Side-chain choices for an antibody Fv against Immunity protein 35

How can an antibody cover exposed hydrophobic side chains while satisfying the polar groups scattered among them? This site mixes leucine, methionine, proline and aromatic rings with carboxylates and backbone groups, which need partners when water is displaced. The target is Immunity protein 35 of a polymorphic toxin system from Micromonosporaceae, possibly a single domain of it.

Target sequence: MVSLDEARAAAERFLDLQVRPQHPYTVVILGEYVEDEGDAWLFPYNGTGYIERNDPTEMMLGNYPIRVLKETGAADFSEQ

Starting Fv: VH: EVTLKESGPALVKPTQTLTLTCTFSGFSFRIYGPAMGWIRQPPGKALEWLANIASEDVKFYNPSLKNRLTISKDTSKNQVVLTMTNMDPVDTATYYCARYRGRSIKVWGQGTMVTVSS VL: DIQMTQSPSSLSASVGDRVTITCLASEDIYNEVAWYQQKPGKAPKLLIYAADYLESGVPSRFSGSGSGTDYTLTISSLQPEDFATYYCQQLLSGMVTFGGGTKVEIK

Structure prediction before any mutation:
Amino acid sequence: MVSLDEARAAAERFLDLQVRPQHPYTVVILGEYVEDEGDAWLFPYNGTGYIERNDPTEMMLGNYPIRVLKETGAADFSEQ
Amino acid sequence: EVTLKESGPALVKPTQTLTLTCTFSGFSFRIYGPAMGWIRQPPGKALEWLANIASEDVKFYNPSLKNRLTISKDTSKNQVVLTMTNMDPVDTATYYCARYRGRSIKVWGQGTMVTVSS
Amino acid sequence: DIQMTQSPSSLSASVGDRVTITCLASEDIYNEVAWYQQKPGKAPKLLIYAADYLESGVPSRFSGSGSGTDYTLTISSLQPEDFATYYCQQLLSGMVTFGGGTKVEIK
Repeated sequence: MVSLDEARAAAERFLDLQVRPQHPYTVVILGEYVEDEGDAWLFPYNGTGYIERNDPTEMMLGNYPIRVLKETGAADFSEQ
Repeated sequence: EVTLKESGPALVKPTQTLTLTCTFSGFSFRIYGPAMGWIRQPPGKALEWLANIASEDVKFYNPSLKNRLTISKDTSKNQVVLTMTNMDPVDTATYYCARYRGRSIKVWGQGTMVTVSS
Repeated sequence: DIQMTQSPSSLSASVGDRVTITCLASEDIYNEVAWYQQKPGKAPKLLIYAADYLESGVPSRFSGSGSGTDYTLTISSLQPEDFATYYCQQLLSGMVTFGGGTKVEIK
């Protein structure tokens, strides 16, 4: 079982490997929207410019949260 | 599985307001991430985007139609609603509900034909 | 507004031909291009997303390529069921633009 802090770290690593290289803007996890799914946590994310400045050029649309399993800490996209 | 179903009137008179409802299932619009929108297609013509709404209630509208469109959501009913004012015969089209993944539309509804005539 | 200029508007080809459809964006769209197939009387169907990723269940004869402002959908060996209209789409800045469509007719 991994803690929420450990799960968030796993989600950050997943973003670094699978999301951030593909975008010209900064991408952040939205900590206040983290959801507990029972056997996993969901970590939503979006572009900093969208979140902080409402800049639509940094908006991701329909990007489902990163899902991190509590038992293993394994991270993946929550929708395939 | 994700499903989208459009509903609304098949016939609208010029100047009337069109209200279309998209009822969806297979995902939660209360969780941050999902986004939906509306696209129309006049008979024999190209697709035209109308509006998008994100689960965090951020809305985007086609600039050429912005003054005529309102998009909203009712997460308790699993619905997204489009309102379009001052309908004209040129607005005759099939109207599609759409669900996005990233910056593409993964799921389309079947569409609903709306005819605007006297 | 980002404009998407799609060409050709229509084409006729034989079964087995290689078909190429292009979209030109008015500015860099960072590979955020989707391609859709639409058959008469039906809703569009996603083929390609993020310029070159094949959607699940789509035959491998479909492929996407391009970068910057120039993007291409290729059908490597046209089949009878590929008769349809094809659309490109971008979504940058929260607004969506579709190309004008390419009608593909089988000889």

All structures and outcomes here are a model's predictions, plausible but untested by experiment. Numbering runs sequentially along each chain, without an antibody scheme. Binder residues are marked VH or VL, and unmarked residues belong to the target. Each trial is compared with the parent, the best design so far.

Trial 1. Is VH P34M affinity-enhancing, affinity-reducing or affinity-neutral?

Prediction: affinity-neutral, so the parent stays. Proline and methionine both rest against target Y64 from this CDR-H1 position. The longer side chain finds no new partner, and a few contacts elsewhere lapse without evident cost.

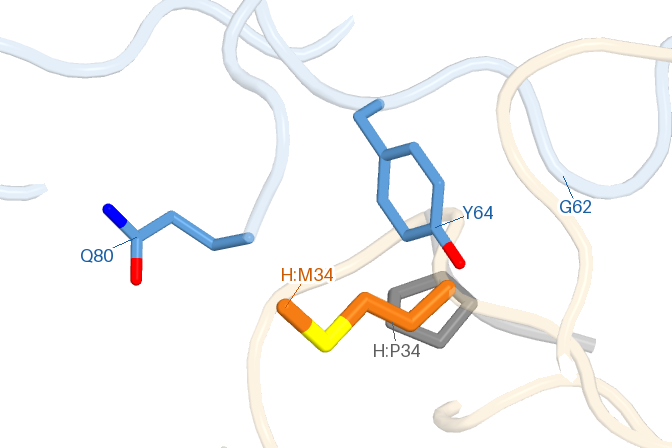
VH P34M near target G62, Y64 and Q80, with the old side chain gray, the new one orange and target residues blue. These views use one predicted model apiece and draw its polar contacts as dashes; the text follows the consensus of the predictions, so the two can differ.

Trial 2. In which direction, if any, does binding move with VH I31L and VH Y32D?

Prediction: downward. In the parent's CDR-H1, VH I31 contacts target L42 and P65, while VH Y32 lies against L30, Y33 and P44 and hydrogen-bonds to N46. The variant cannot be placed reliably. A carboxylate probably suits this hydrophobic patch poorly, but neither substitution is tested alone.

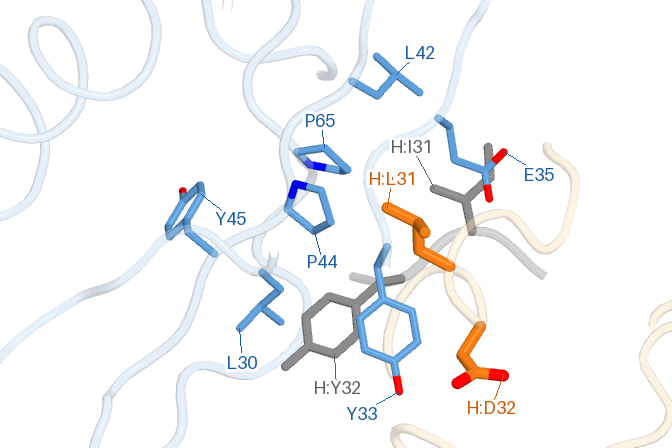
VH I31L and VH Y32D, overlaid on the parent's pose, near target L30, Y33, L42 and P65.

Trial 3. Is the binder improved by VL G94A?

Prediction: it appears so, and this becomes the parent. The CDR-L3 glycine only grazes target P56. Alanine nestles against P56 and M59 and forms a backbone hydrogen bond with P56. The methyl group may fill a gap and steady the loop, outweighing two hydrogen bonds lost by VH R103.

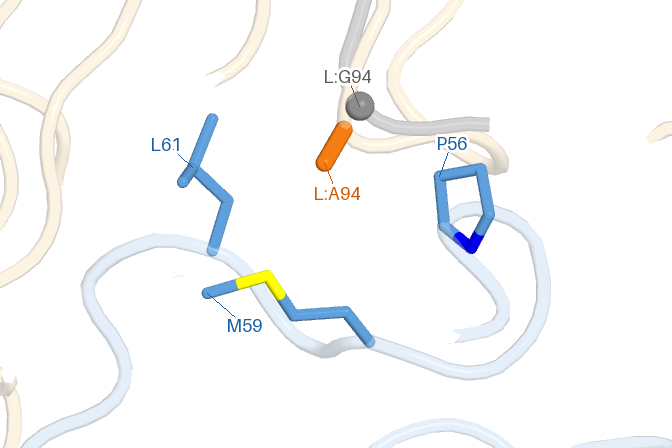
VL G94A near target P56, M59 and L61.

Trial 4. How would you categorise the effect of VH I31H with VH P34M on affinity?

Prediction: strongly affinity-enhancing, and both are carried forward. Histidine gives up isoleucine's contact with target L42, keeps P65, and hydrogen-bonds to E35 and Y64. Methionine stays against Y64 and adds a backbone hydrogen bond with N63. Nearby, VH R30 gains a salt bridge to E35, and VH Y32 reaches Y50 and I51. Since methionine alone is neutral in trial 1, the gain probably reflects histidine's polar ring or the pair acting together.

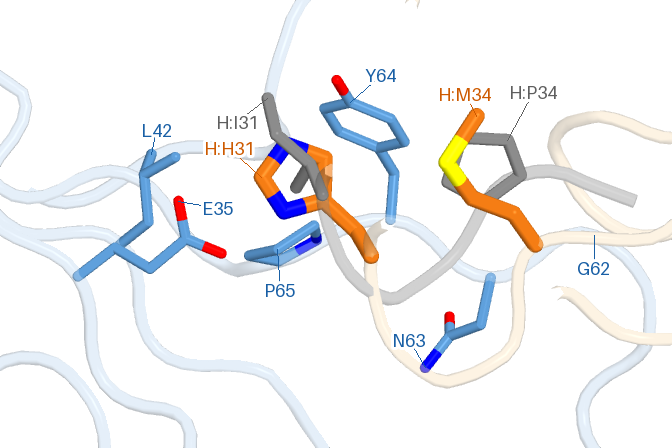
VH I31H and VH P34M near target E35, N63, Y64 and P65.

Trial 5. Which way, if at all, does VH Y32I shift binding?

Prediction: downward. Tyrosine spans target L30, Y33, Y50 and I51, whereas isoleucine meets only Y33 and P44. Hydrophobicity alone seems insufficient on a patch this broad.

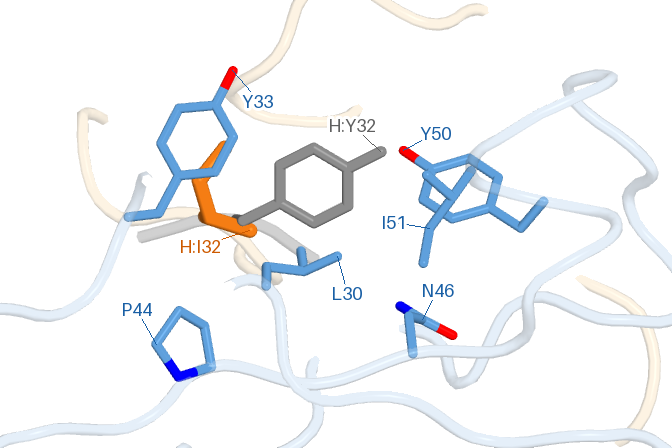
VH Y32I near target L30, Y33, P44, Y50 and I51.

Trial 6. Do VH R103K and VL L92D improve the binder?

Prediction: it appears not; binding worsens greatly. The CDR-H3 arginine hydrogen-bonds to target Y25 and the M59 backbone and leans on M60. Lysine keeps the charge but only brushes the surface. In CDR-L3, aspartate loses leucine's faint contacts. The missing guanidinium, the new negative charge or both could be responsible.

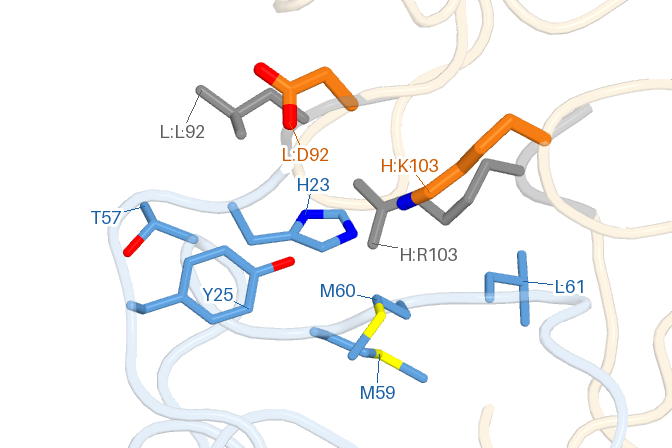
VH R103K and VL L92D near target Y25, T57, M59 and M60.

Trial 7. Is VH M34R with VH Y100D affinity-enhancing, affinity-reducing or affinity-neutral?

Prediction: strongly affinity-reducing. Arginine still meets target Y64, and the CDR-H3 aspartate still meets L61, but both bring charge against largely nonpolar side chains, which is probably costly. The backbone bond to N63 and the salt bridge from VH R30 to E35 also disappear.

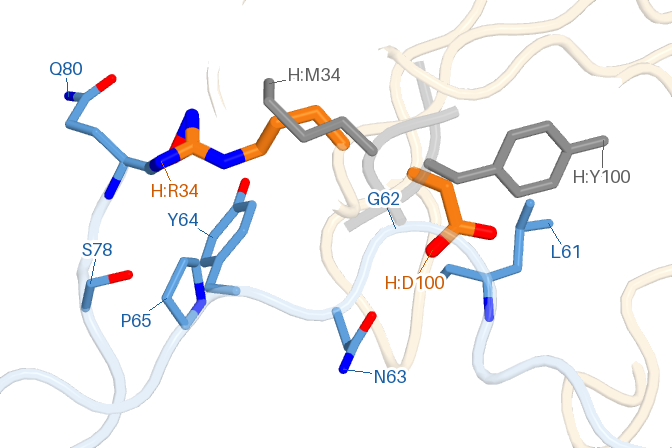
VH M34R and VH Y100D near target L61, N63 and Y64.

Trial 8. For VH V58L with VH R101G, what is the direction of any change in binding?

Prediction: steeply downward. In CDR-H2, leucine keeps valine's contacts with target Y50 and N54. In CDR-H3, glycine forfeits arginine's packing against Y64 and Q80 and its hydrogen bonds to the S78 and Q80 backbone. CDR-H1 loses contacts too. Either the missing arginine or the bulkier leucine might unsettle the fit.

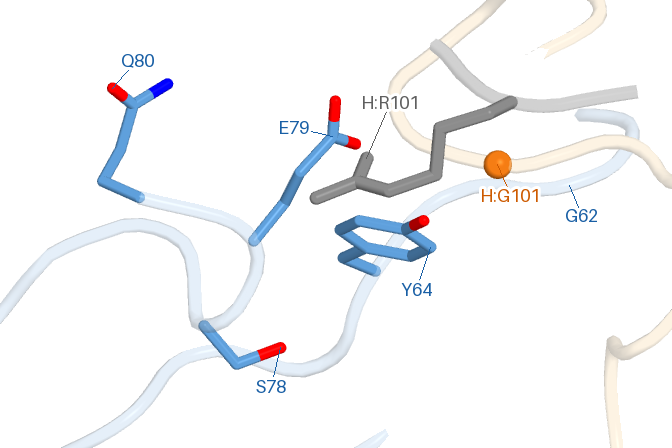
VH R101G near target Y64, S78 and Q80.

Trial 9. Is the binder improved by VH R101G with VH G102R?

Prediction: it appears so, and the pair joins the parent. The arginine effectively moves one step along CDR-H3, trading its old contacts for packing against target F77, while VH R99 regains a hydrogen bond to Y64. Arginine's flat guanidinium suits aromatic rings, which may explain the gain. Losing VH R101 is evidently tolerable in this combination.

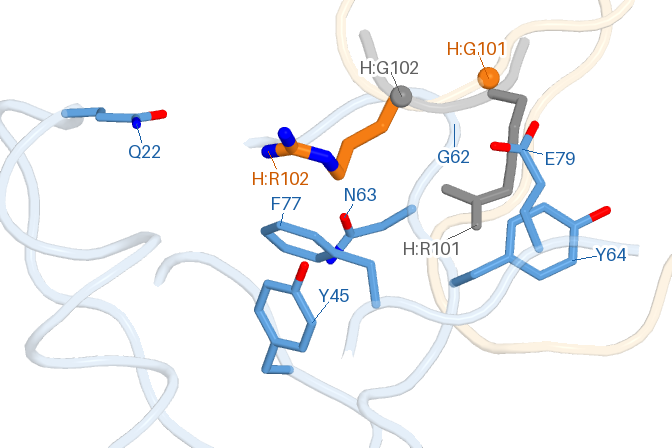
VH R101G and VH G102R near target Y64, F77 and E79.

Trial 10. Does VH F60Y enhance affinity, reduce it or leave it alone?

Prediction: affinity-neutral, and the parent stays. Both rings lie against target Y50 and P56 from CDR-H2. Tyrosine adds a hydrogen bond to the N54 backbone but loses M59, apparently an even exchange.

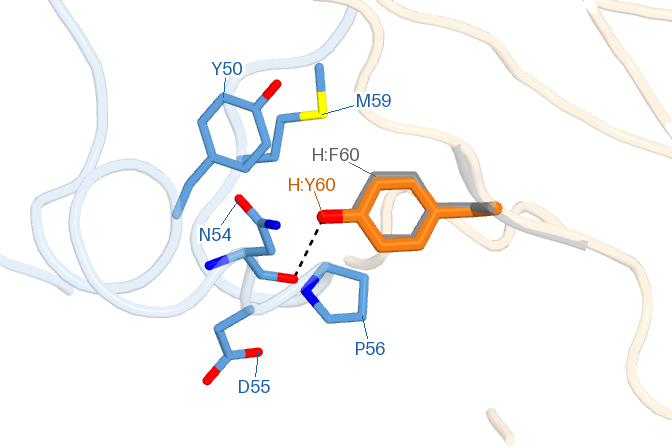
VH F60Y near target Y50, N54, P56 and M59.

Trial 11. In which direction, if any, do VH Y32F and VH E56Q move binding?

Prediction: downward. Phenylalanine keeps target L30 and Y33 but exchanges Y50 and I51 for P44. In CDR-H2, glutamine loses glutamate's hydrogen bond and packing with Y50. VH F60 also leaves that ring, so poorer coverage of Y50 is a plausible shared cause.

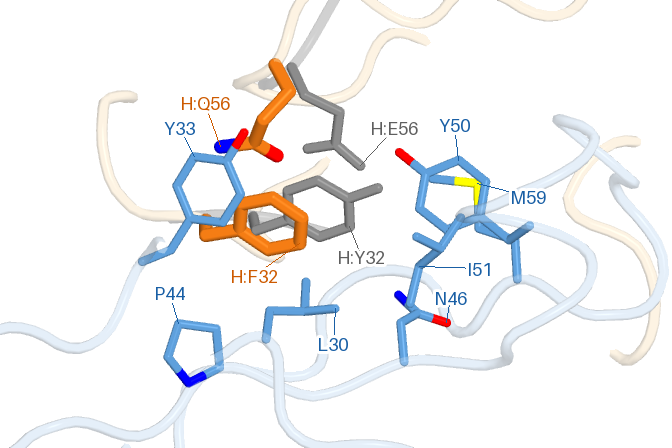
VH Y32F and VH E56Q near target L30, Y33, P44 and Y50.

Trial 12. Do VH A35G and VH R99A make a better binder?

Prediction: it appears not; little changes, and neither is kept. Glycine loosens the CDR-H1 contact with target L61. Alanine removes the CDR-H3 arginine's hydrogen bond to Y64 and salt bridge to E79. Other residues may compensate, as VH N52 reaches L61 and VH K106 pairs with E79.

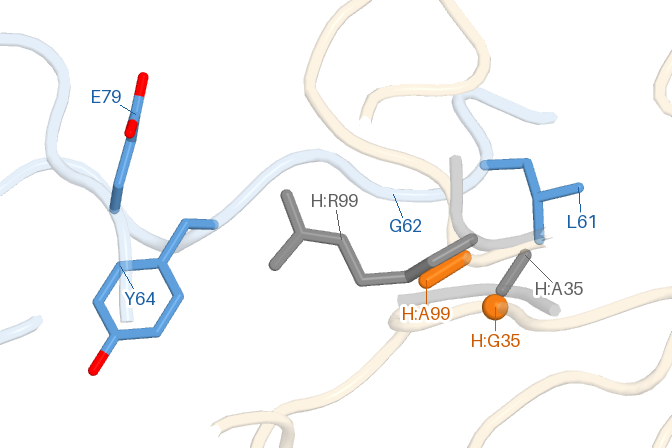
VH A35G and VH R99A near target L61, Y64 and E79.

Trial 13. How would you categorise the effect of VL S93H on affinity?

Prediction: affinity-reducing. This CDR-L3 serine skims target P56 and T57, and histidine sits more fully against both. The contacts do not explain the decline.

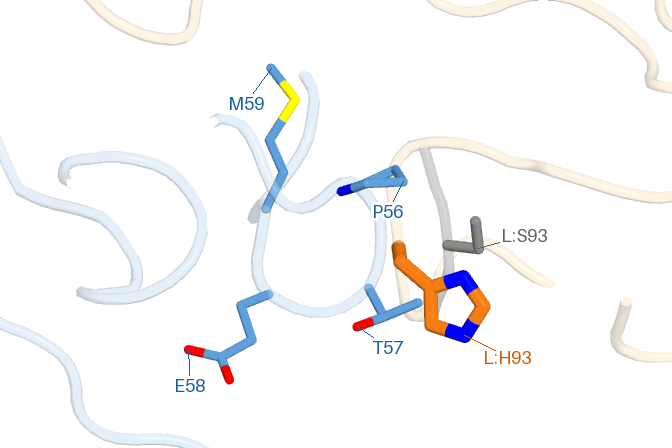
VL S93H near target P56 and T57.

Trial 14. Which way, if at all, does VH S104A shift binding?

Prediction: no directional change, so serine stays. Neither side chain makes lasting contact with the target from this CDR-H3 position, so the hydroxyl seems dispensable.

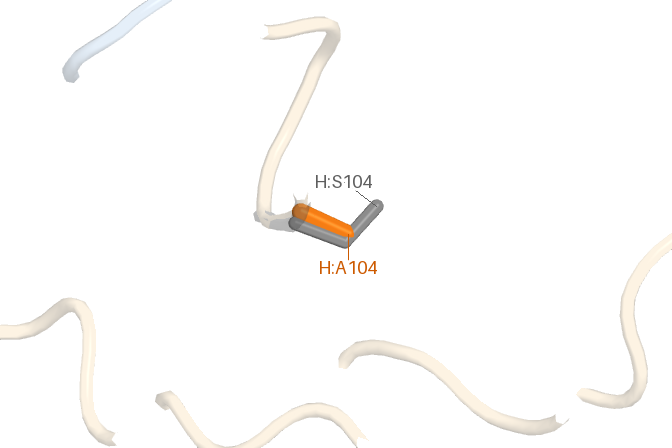
VH S104A, with no target residue near enough to draw.

Trial 15. Is the binder improved by VL S93R?

Prediction: it appears not; binding worsens. Arginine presses against target T57 but lacks serine's light touch on P56. Together with the histidine result, this suggests that bulk is unwelcome here, although the contacts show no clear cause.

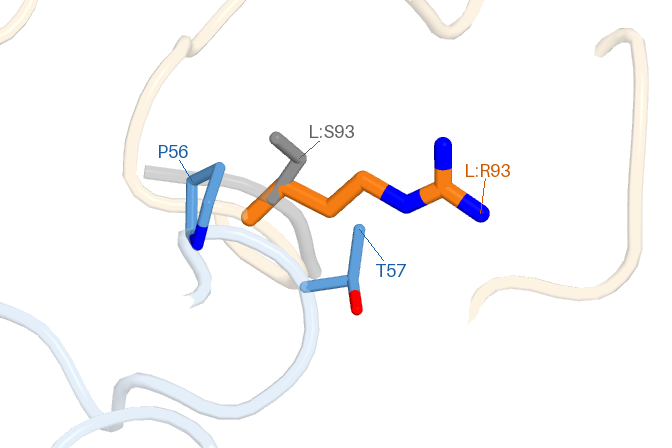
VL S93R near target P56 and T57.

Trial 16. Is VH Y32N with VL S93F affinity-enhancing, affinity-reducing or affinity-neutral?

Prediction: strongly affinity-reducing. Small, polar asparagine keeps only target L30 among tyrosine's partners. Phenylalanine reaches Y25 and T57, but again puts bulk in place of serine. Earlier single substitutions at these positions suggest that both may contribute.

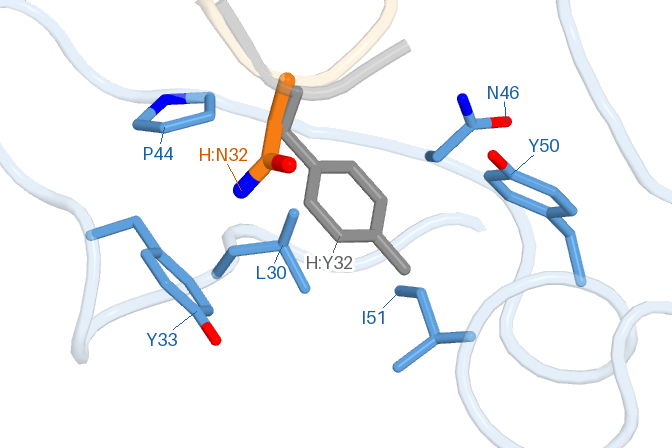
VH Y32N near target L30, Y33, Y50 and I51.

Trial 17. For VH R30S with VH R102N, what is the direction of any change in binding?

Prediction: steeply downward. Serine loses the salt bridge to target E35, asparagine loses F77, and the CDR-H1 backbone bonds to N63 vanish. The shorter, neutral side chains seem unable to reach the arginines' partners, though their shares of the loss cannot be separated.

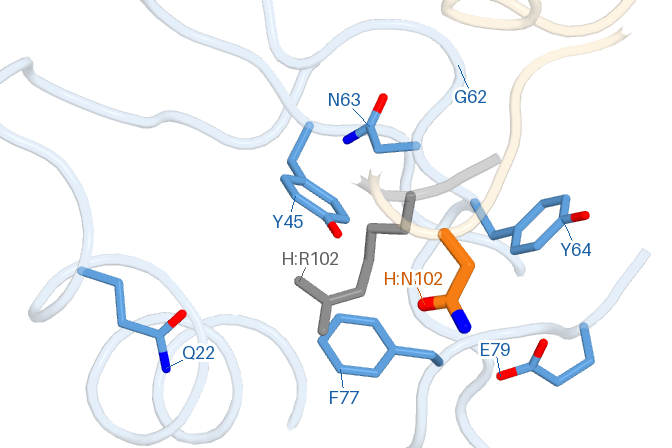
VH R102N near target G62, Y64, F77 and E79.

Trial 18. Do VH R99M and VL L92F improve the binder?

Prediction: it appears not; binding is about the same, and the parent stays. Methionine gives up arginine's polar bonds to target Y64 and E79. Phenylalanine settles against P24 and T57, replacing leucine's glancing contacts. The effects may cancel, or both may be small.

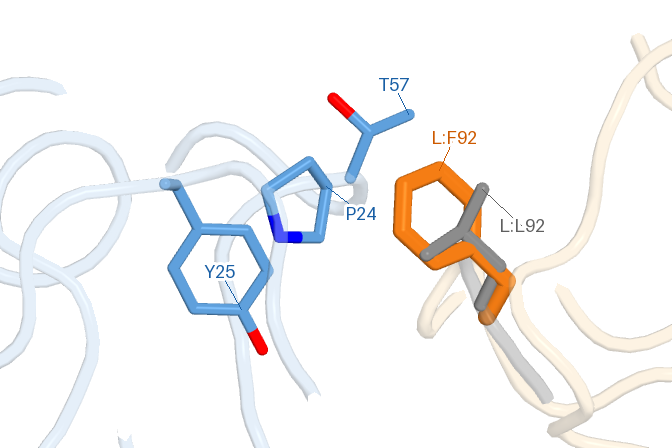
VL L92F near target P24, Y25 and T57.

The best design overall comes from trial 9 and is predicted to bind far better than the start. It carries VH I31H, VH P34M, VH R101G, VH G102R and VL G94A.

Final Fv: VH: EVTLKESGPALVKPTQTLTLTCTFSGFSFRHYGMAMGWIRQPPGKALEWLANIASEDVKFYNPSLKNRLTISKDTSKNQVVLTMTNMDPVDTATYYCARYGRRSIKVWGQGTMVTVSS VL: DIQMTQSPSSLSASVGDRVTITCLASEDIYNEVAWYQQKPGKAPKLLIYAADYLESGVPSRFSGSGSGTDYTLTISSLQPEDFATYYCQQLLSAMVTFGGGTKVEIK

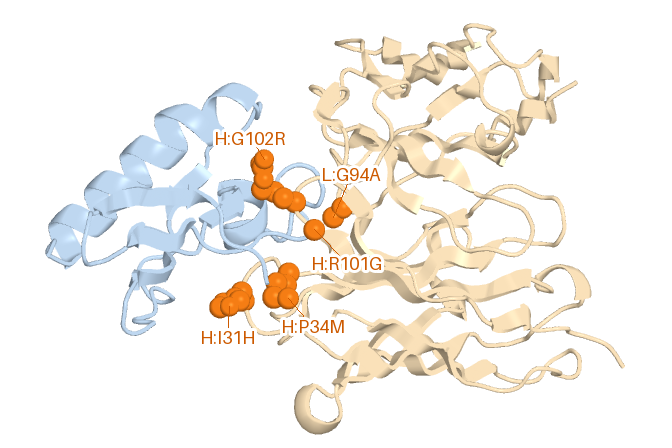
The final complex, with the target pale blue, the binder pale orange and side chains that differ from the start as orange spheres.

What does this target want from a binder? In CDR-H1, the predictions favor tyrosine at VH 32 across target L30, Y33, Y50 and I51. Around it they favor VH H31 together with VH M34, beside P65 and Y64, with VH R30 paired to E35 and the loop backbone bonded to G62 and N63.

Elsewhere, the favored design surrounds target Y50 with VH E56, VH V58 and either phenylalanine or tyrosine at VH 60. It sets VH Y100 on L61 and VH R102, preceded by glycine, on F77, while VH R103 hydrogen-bonds to Q22. Much of this evidence comes from paired substitutions. The preference for alanine over glycine at VL 94, against P56 and M59, is seen on its own.

The predictions tolerate alanine at VH 104 and, in the pairs tried, the loss of VH R99. They argue against smaller side chains at VH 32, bulky ones at VL 93, and charging VH 34 and VH 100 together.